Replacements in an antibody Fv designed against a ParE-like toxin

The target was a bacterial ParE-like toxin domain-containing protein, with the sequence: MTSRTTERFRSAYANLPDQVRRRVREAYRRFRDNPRHPSLQFRQVHTARPIYSARVGLGYRALAVIEGELIIWFWIGTHAEYDRLLRSL

The starting Fv, with its heavy (HC) and light (LC) chains each numbered sequentially, was: VH: EVTLKESGPALVKPTQTLTLTCTFSGFLLDFVEMTWGWIRQPPGKALEWLANIFLVEAKNYNPSLKNRLTISKDTSKNQVVLTMTNMDPVDTATYYCARAKKQWPDVWGQGTMVTVSS VL: DIQMTQSPSSLSASVGDRVTITCLASEDSGQSAAWYQQKPGKAPKLLIYANNKLRSGVPSRFSGSGSGTDYTLTISSLQPEDFATYYCQQDFFFPETFGGGTKVEIK

Predicted starting complex, target first:
């Protein structure tokens, strides 16, 4: 599975606190090594679309879409922002 | 075609604030995800990304320089402005503005050389 | 920040030679790199984006490849107009850092 990020993701990432950015890179390394790593809680979160969530830690989560062998990370934010996003879908 | 031109002072003294203006021409509003940014290159050295701004919302800053940078836009004047505080001789570089259409800077200005010295 | 270490820093080659330039990322950057060409006194030009996609108007002798930490730009048959400095860039995590450059000189 090949990972890429969107400009929206990179923009949100750029505005995270230093500690959270480091945790994002750690979470990605765990994902690359094992997407089923328990700390990630990687799972599909939309019934009709291939949208997946991963736990970053420090109260943050990331969202991706899977297209074939490509996983595209398009969103990162706080758990509160994540909850609001999922409710509005 | 879109063109970009940087303007600002060629010489700045240490501790002063640099203000650079990027003026662009051509049609801008085809895509809400277009970004405008600033990249610098010290003489003989690598390119370093500084800041970008989205048409509709977000601003991003290089984390190592975040406290020194401010980016803003004035769409009525077709301008993007960068300010950089507390200039130091190590900040001597050519400063480029660039437009990214799909995350990659595909249109660049000619660059403006900024020298920081006493 | 992800650092990009580019090698070689310079090279000399003849017209028609195959030229290979590598970039090593300090940490895994997915499969997401870009390559730029810069001629003296000019702004950089984007050659390759999204690891291996050529920008419109770029000759097919240019190709990009790689993933994770190792990325490669290849010029399959060097032409006189390819005399320039080449930069890689990772675009997986912000800031999208650039490599130090490889100066290609024609013998």

All structures and binding effects described here were inferred by computation, not measured.

The first trial put serine in place of HC Ala58 and tyrosine in place of LC Phe93, and predicted binding was far weaker. Ala58 had only grazed target Ser11, whereas Phe93 had nestled among target Phe9, Tyr13, Val24, Arg25 and Tyr28. The variant could not be placed reliably. Burying a hydroxyl in that largely hydrophobic pocket may have been costly, though neither replacement was tested alone.

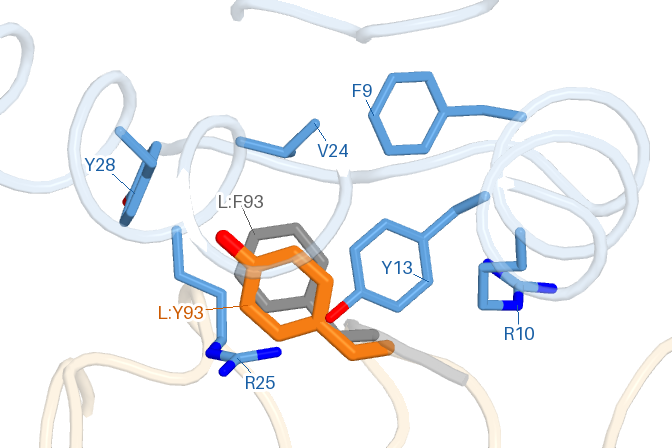
Tyrosine (orange) in place of LC Phe93 (gray), with target Phe9, Tyr13, Val24 and Tyr28 in blue. Dashes in these pictures mark polar contacts in a single prediction; the description keeps to bonds found in a majority of the models.

With glutamine in place of HC Asn60, the second trial gave much lower predicted affinity. This CDR-H2 asparagine had hydrogen-bonded to target Ser11 and Asn15 and rested against Ala14. No dependable pose emerged, perhaps because the extra methylene carried the amide past its partners.

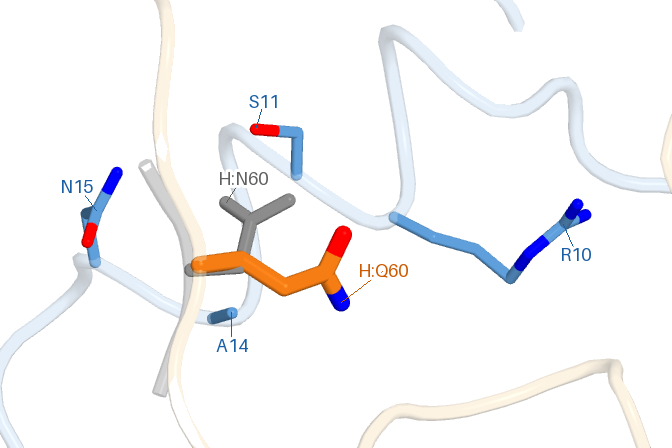
Glutamine in place of HC Asn60, beside target Ser11, Ala14 and Asn15.

The third trial, tyrosine in place of HC Phe54 with aspartate in place of LC Gln31, was predicted to bind far more weakly. Phe54 had leaned on target Glu7 and Ser11, while Gln31 had touched target Thr2 and made backbone hydrogen bonds with Ser3 and Arg4. Without a trustworthy pose, either replacement could have been responsible.

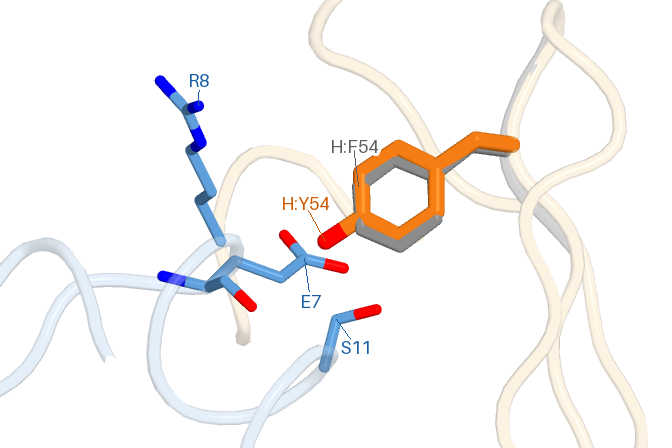
Tyrosine in place of HC Phe54, overlaid on the earlier pose near target Glu7, Arg8 and Ser11.

The fourth trial paired tyrosine in place of HC Phe54 with aspartate in place of HC Asn60. Predicted binding was much weaker, and the pose uncertain. Both CDR-H2 positions had contacted the target helix around Ser11, which may have tolerated neither an added hydroxyl nor a carboxylate lacking asparagine's hydrogen-bond donor.

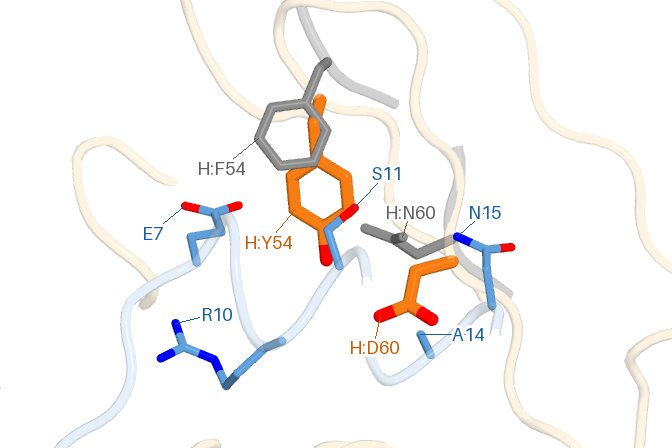
Aspartate in place of HC Asn60 and tyrosine in place of HC Phe54, overlaid on the earlier pose near target Glu7, Ser11 and Asn15.

Arginine in place of LC Phe93, the fifth trial, left predicted affinity far lower. No convincing complex formed. The target pocket around Phe9, Tyr13 and Val24 probably could not accommodate a charge where the ring had been, especially next to its own Arg25.

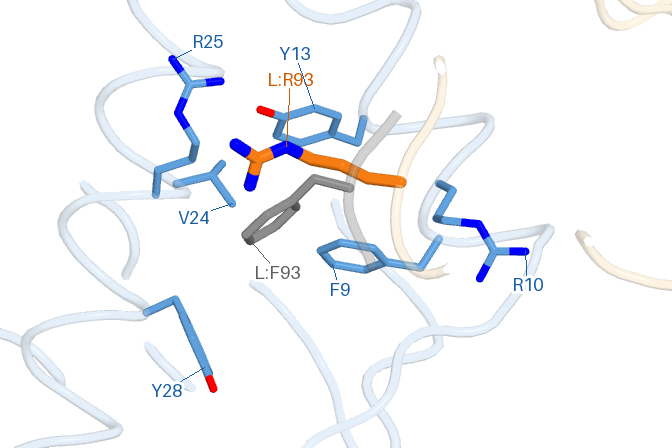
Arginine in place of LC Phe93, overlaid on the earlier pose among target Phe9, Tyr13, Val24 and Arg25.

The sixth trial put asparagine in place of HC Ala58. This variant was predicted to bind more tightly and became the best design so far. Both side chains merely brushed target Ser11, so the contacts did not explain the gain.

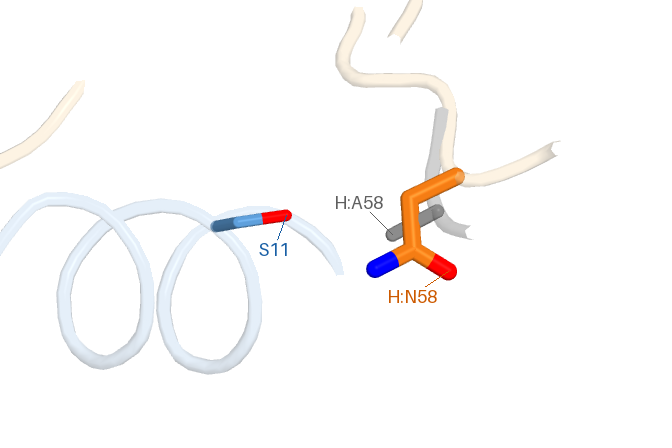
Asparagine in place of HC Ala58, next to target Ser11.

On that background, the seventh trial introduced tryptophan in place of LC Asp28 and lysine in place of LC Phe94, and predicted binding was far weaker. Asp28 had made a hydrogen bond to target Tyr28 and a salt bridge to Arg32, and Phe94 had covered target Ala14. The variant found no reliable pose. Removing an acid and adding a base plausibly suited this arginine-rich surface poorly.

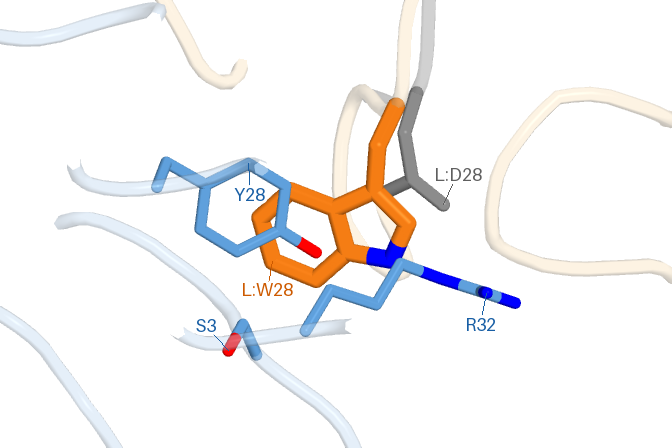
Tryptophan in place of LC Asp28, overlaid on the earlier pose beside target Ser3, Tyr28 and Arg32.

In the eighth trial, leucine in place of LC Ala33 and alanine in place of LC Asn51 left predicted affinity essentially unchanged, and neither was kept. Position 33 made no lasting contact before or after. Position 51 lost a glancing touch on target Arg4, and backbone hydrogen bonds from LC Gln31 and LC Ala50 to that arginine also disappeared, suggesting that they contributed little.

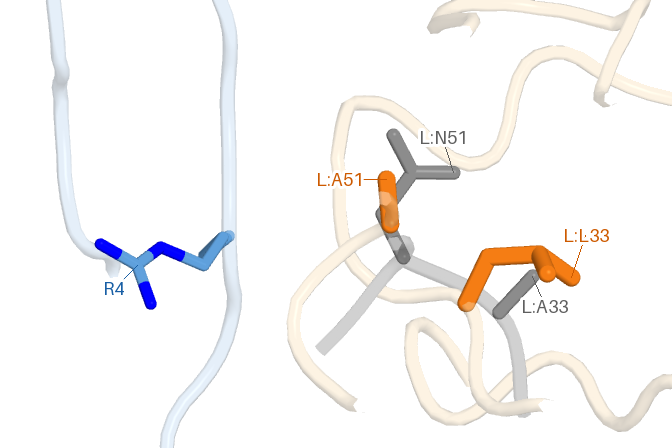
Alanine in place of LC Asn51 and leucine in place of LC Ala33, with target Arg4.

The ninth trial combined asparagine in place of HC Val56 with arginine in place of LC Glu96. Predicted binding was far stronger, making this the best design so far. Position 56 had no persistent contact in either form. Glu96 had formed a salt bridge with target Arg10, whereas Arg96 did not steadily engage the target. Instead, LC Asp91 now lay against Arg10 and took over the salt bridge, and HC Gln103 gained a hydrogen bond to target Arg4. Meanwhile, HC Thr35 and HC Lys59 lost their hydrogen bonds to target Glu7 and Asn15, respectively, and HC Phe54 came off target Ser11. The new pairing around Arg10 may have outweighed those losses, but neither replacement could be credited alone.

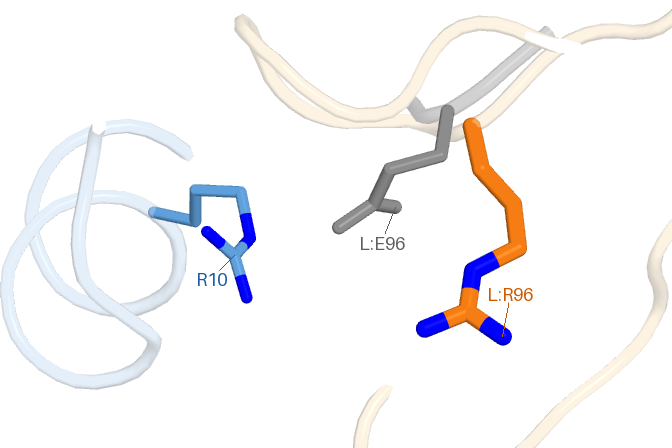
Arginine in place of LC Glu96, with target Arg10.

With valine in place of LC Phe93, the tenth trial's variant was predicted to bind much more weakly. Its position on the target was unresolved. Although hydrophobic, valine was probably too short to fill the pocket between target Phe9, Tyr13 and Tyr28. Together with the tyrosine and arginine variants, this suggested a need for both bulk and a wholly nonpolar side chain.

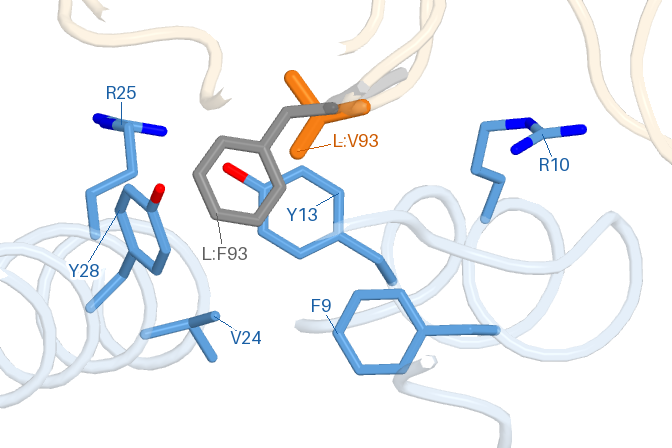
Valine in place of LC Phe93, among target Phe9, Tyr13, Val24 and Tyr28.

The eleventh trial put tryptophan in place of both LC Asp28 and LC Asp91, and predicted affinity was much lower. The salt bridges to target Arg32 and Arg10 were gone, and the Fv adopted a different pose. Trp28 lay against target Thr6, Val65, Ile72 and Phe74, while Trp91 scarcely reached target Arg49. One or both acids had presumably helped to fix the orientation.

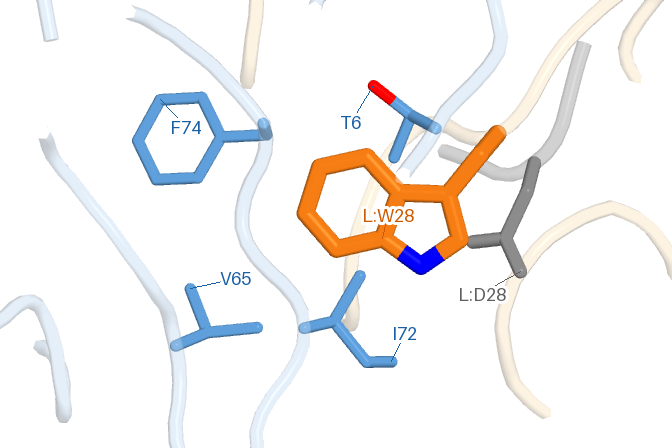
Tryptophan in place of LC Asp28, with the old binder overlaid on the new pose near target Thr6, Val65, Ile72 and Phe74.

Glycine in place of LC Phe94, in the twelfth trial, made predicted binding far weaker. The ring had rested on target Tyr13 and Ala14, but glycine only skimmed Arg10 and Tyr13, and HC Gln103 lost its hydrogen bond to target Arg4. Lost packing and a more flexible CDR-L3 were both plausible causes.

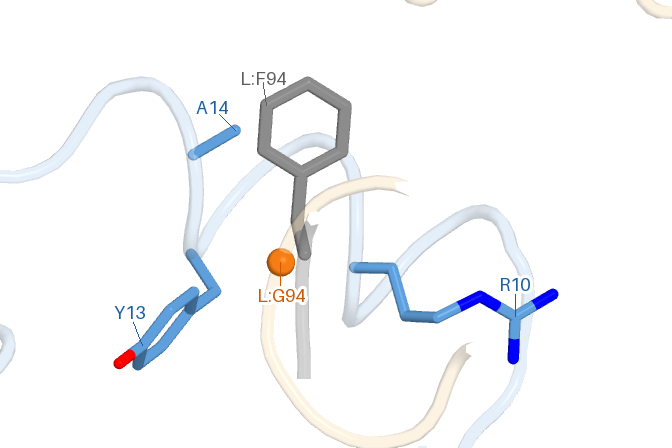
Glycine in place of LC Phe94, beside target Arg10, Tyr13 and Ala14.

The thirteenth trial, leucine in place of LC Gln31, gave far lower predicted affinity. Gln31 had paired its backbone with that of target Ser3 and lain along Arg4, whereas the variant had no credible pose. Leucine offers the same backbone groups, so its branched, nonpolar side chain probably fitted this polar strand badly.

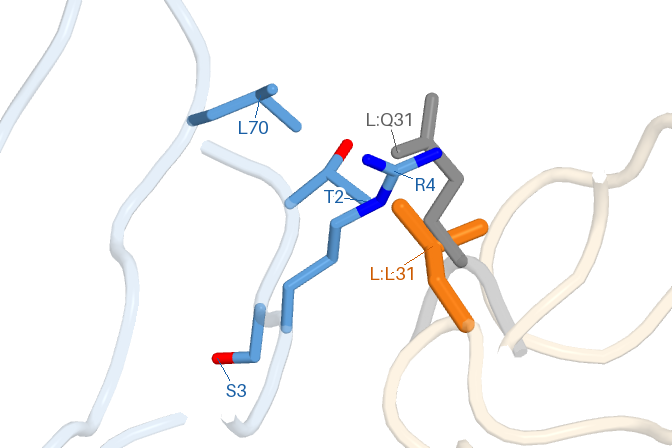
Leucine in place of LC Gln31, near target Thr2, Ser3, Arg4 and Leu70.

The fourteenth trial brought aspartate in place of HC Asn60 and lysine in place of LC Gln31, and the Fv was predicted to bind far more weakly. Position 60 by now only grazed target Ser11, with either side chain. Lys31 made a backbone hydrogen bond to target Arg4 but lacked the pairing with Ser3. LC Phe93 slipped off target Phe9, and HC Gln103 released Arg4. A new salt bridge from LC Glu27 to target Arg25 did not compensate, nor did backbone hydrogen bonds from LC Ala50 to Arg4 and LC Asp91 to target Arg10. A positive charge beside Arg4 may have disturbed the strand pairing, although the aspartate could also have contributed.

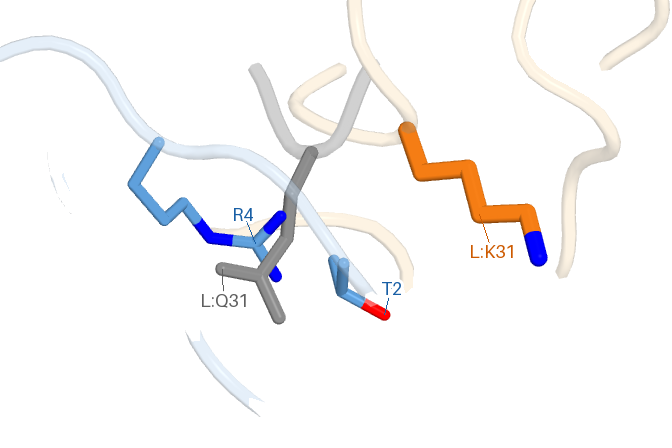
Lysine in place of LC Gln31, with the old binder overlaid on the new pose beside target Thr2 and Arg4.

For isoleucine in place of LC Asp28, the fifteenth trial, predicted binding was much weaker. No well-defined complex resulted. Like tryptophan, isoleucine could not reproduce the carboxylate's bonds to target Tyr28 and Arg32, and this single replacement pointed to the importance of the aspartate itself.

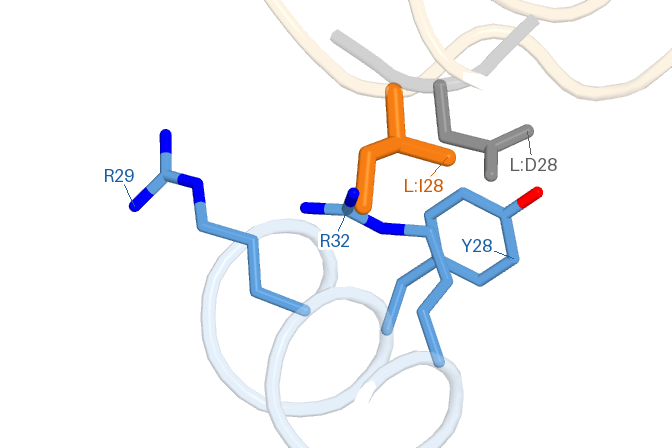
Isoleucine in place of LC Asp28, overlaid on the earlier pose near target Tyr28, Arg29 and Arg32.

The sixteenth trial put tyrosine in place of LC Phe94. Predicted affinity stayed about the same, and the replacement was not kept. Where phenylalanine had contacted target Tyr13 and Ala14, tyrosine lay along Glu7, Arg10, Ser11 and Ala14 and hydrogen-bonded to Glu7. LC Arg96 gained a salt bridge to target Glu7 but also approached Arg10, so repulsion may have offset the new attractions.

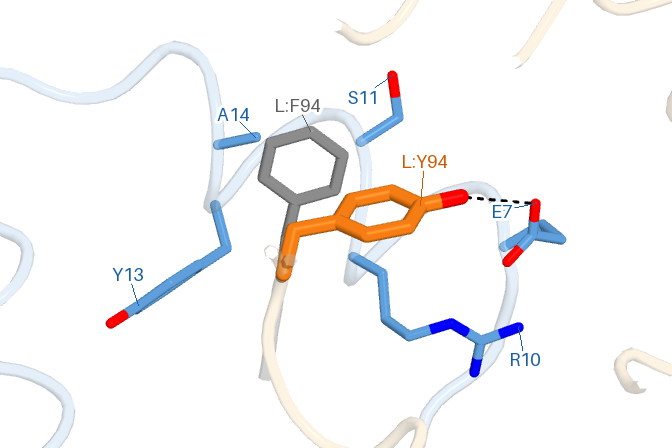
Tyrosine in place of LC Phe94, with target Glu7, Arg10, Ser11, Tyr13 and Ala14.

The best design overall came from the ninth trial and was predicted to bind far more tightly than the start. It carried asparagine in place of both HC Val56 and HC Ala58, and arginine in place of LC Glu96: VH: EVTLKESGPALVKPTQTLTLTCTFSGFLLDFVEMTWGWIRQPPGKALEWLANIFLNENKNYNPSLKNRLTISKDTSKNQVVLTMTNMDPVDTATYYCARAKKQWPDVWGQGTMVTVSS VL: DIQMTQSPSSLSASVGDRVTITCLASEDSGQSAAWYQQKPGKAPKLLIYANNKLRSGVPSRFSGSGSGTDYTLTISSLQPEDFATYYCQQDFFFPRTFGGGTKVEIK

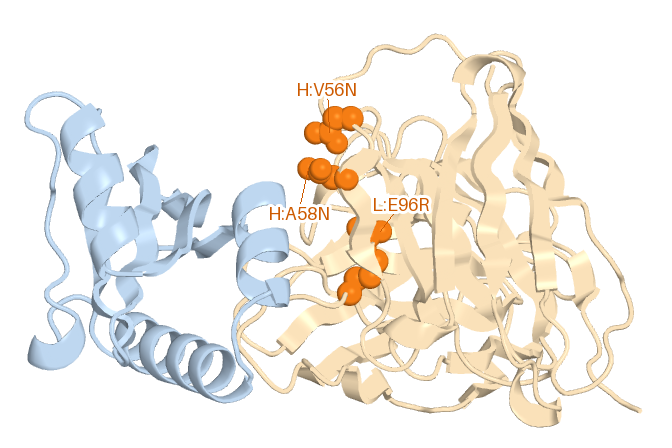
The final complex, with the target pale blue, the binder pale orange and the side chains that differ from the start as orange spheres.

The predictions favored an interface carried mainly by the light chain's aromatic residues. LC Phe92 lay across the target's Ser3 to Thr5 strand and Tyr28, LC Phe93 filled the hydrophobic pocket, and LC position 94 accepted either phenylalanine or tyrosine against the helix. Around them, acids met the target's arginines: LC Glu27 with Arg29, LC Asp28 with Arg32 and LC Asp91 with Arg10. A neutral, polar LC Gln31 suited the strand edge, while HC Gln103 engaged target Arg4 and Arg10 and HC Phe54 covered target Glu7. Asparagine at HC 58 was also favored, as was the combination of HC Asn56 and LC Arg96, despite little direct contact. The modelled outcomes argued against a small or charged residue at LC 93, glycine at LC 94, hydrophobic residues at LC 28 or 31, and, in the starting design, a longer amide at HC 60.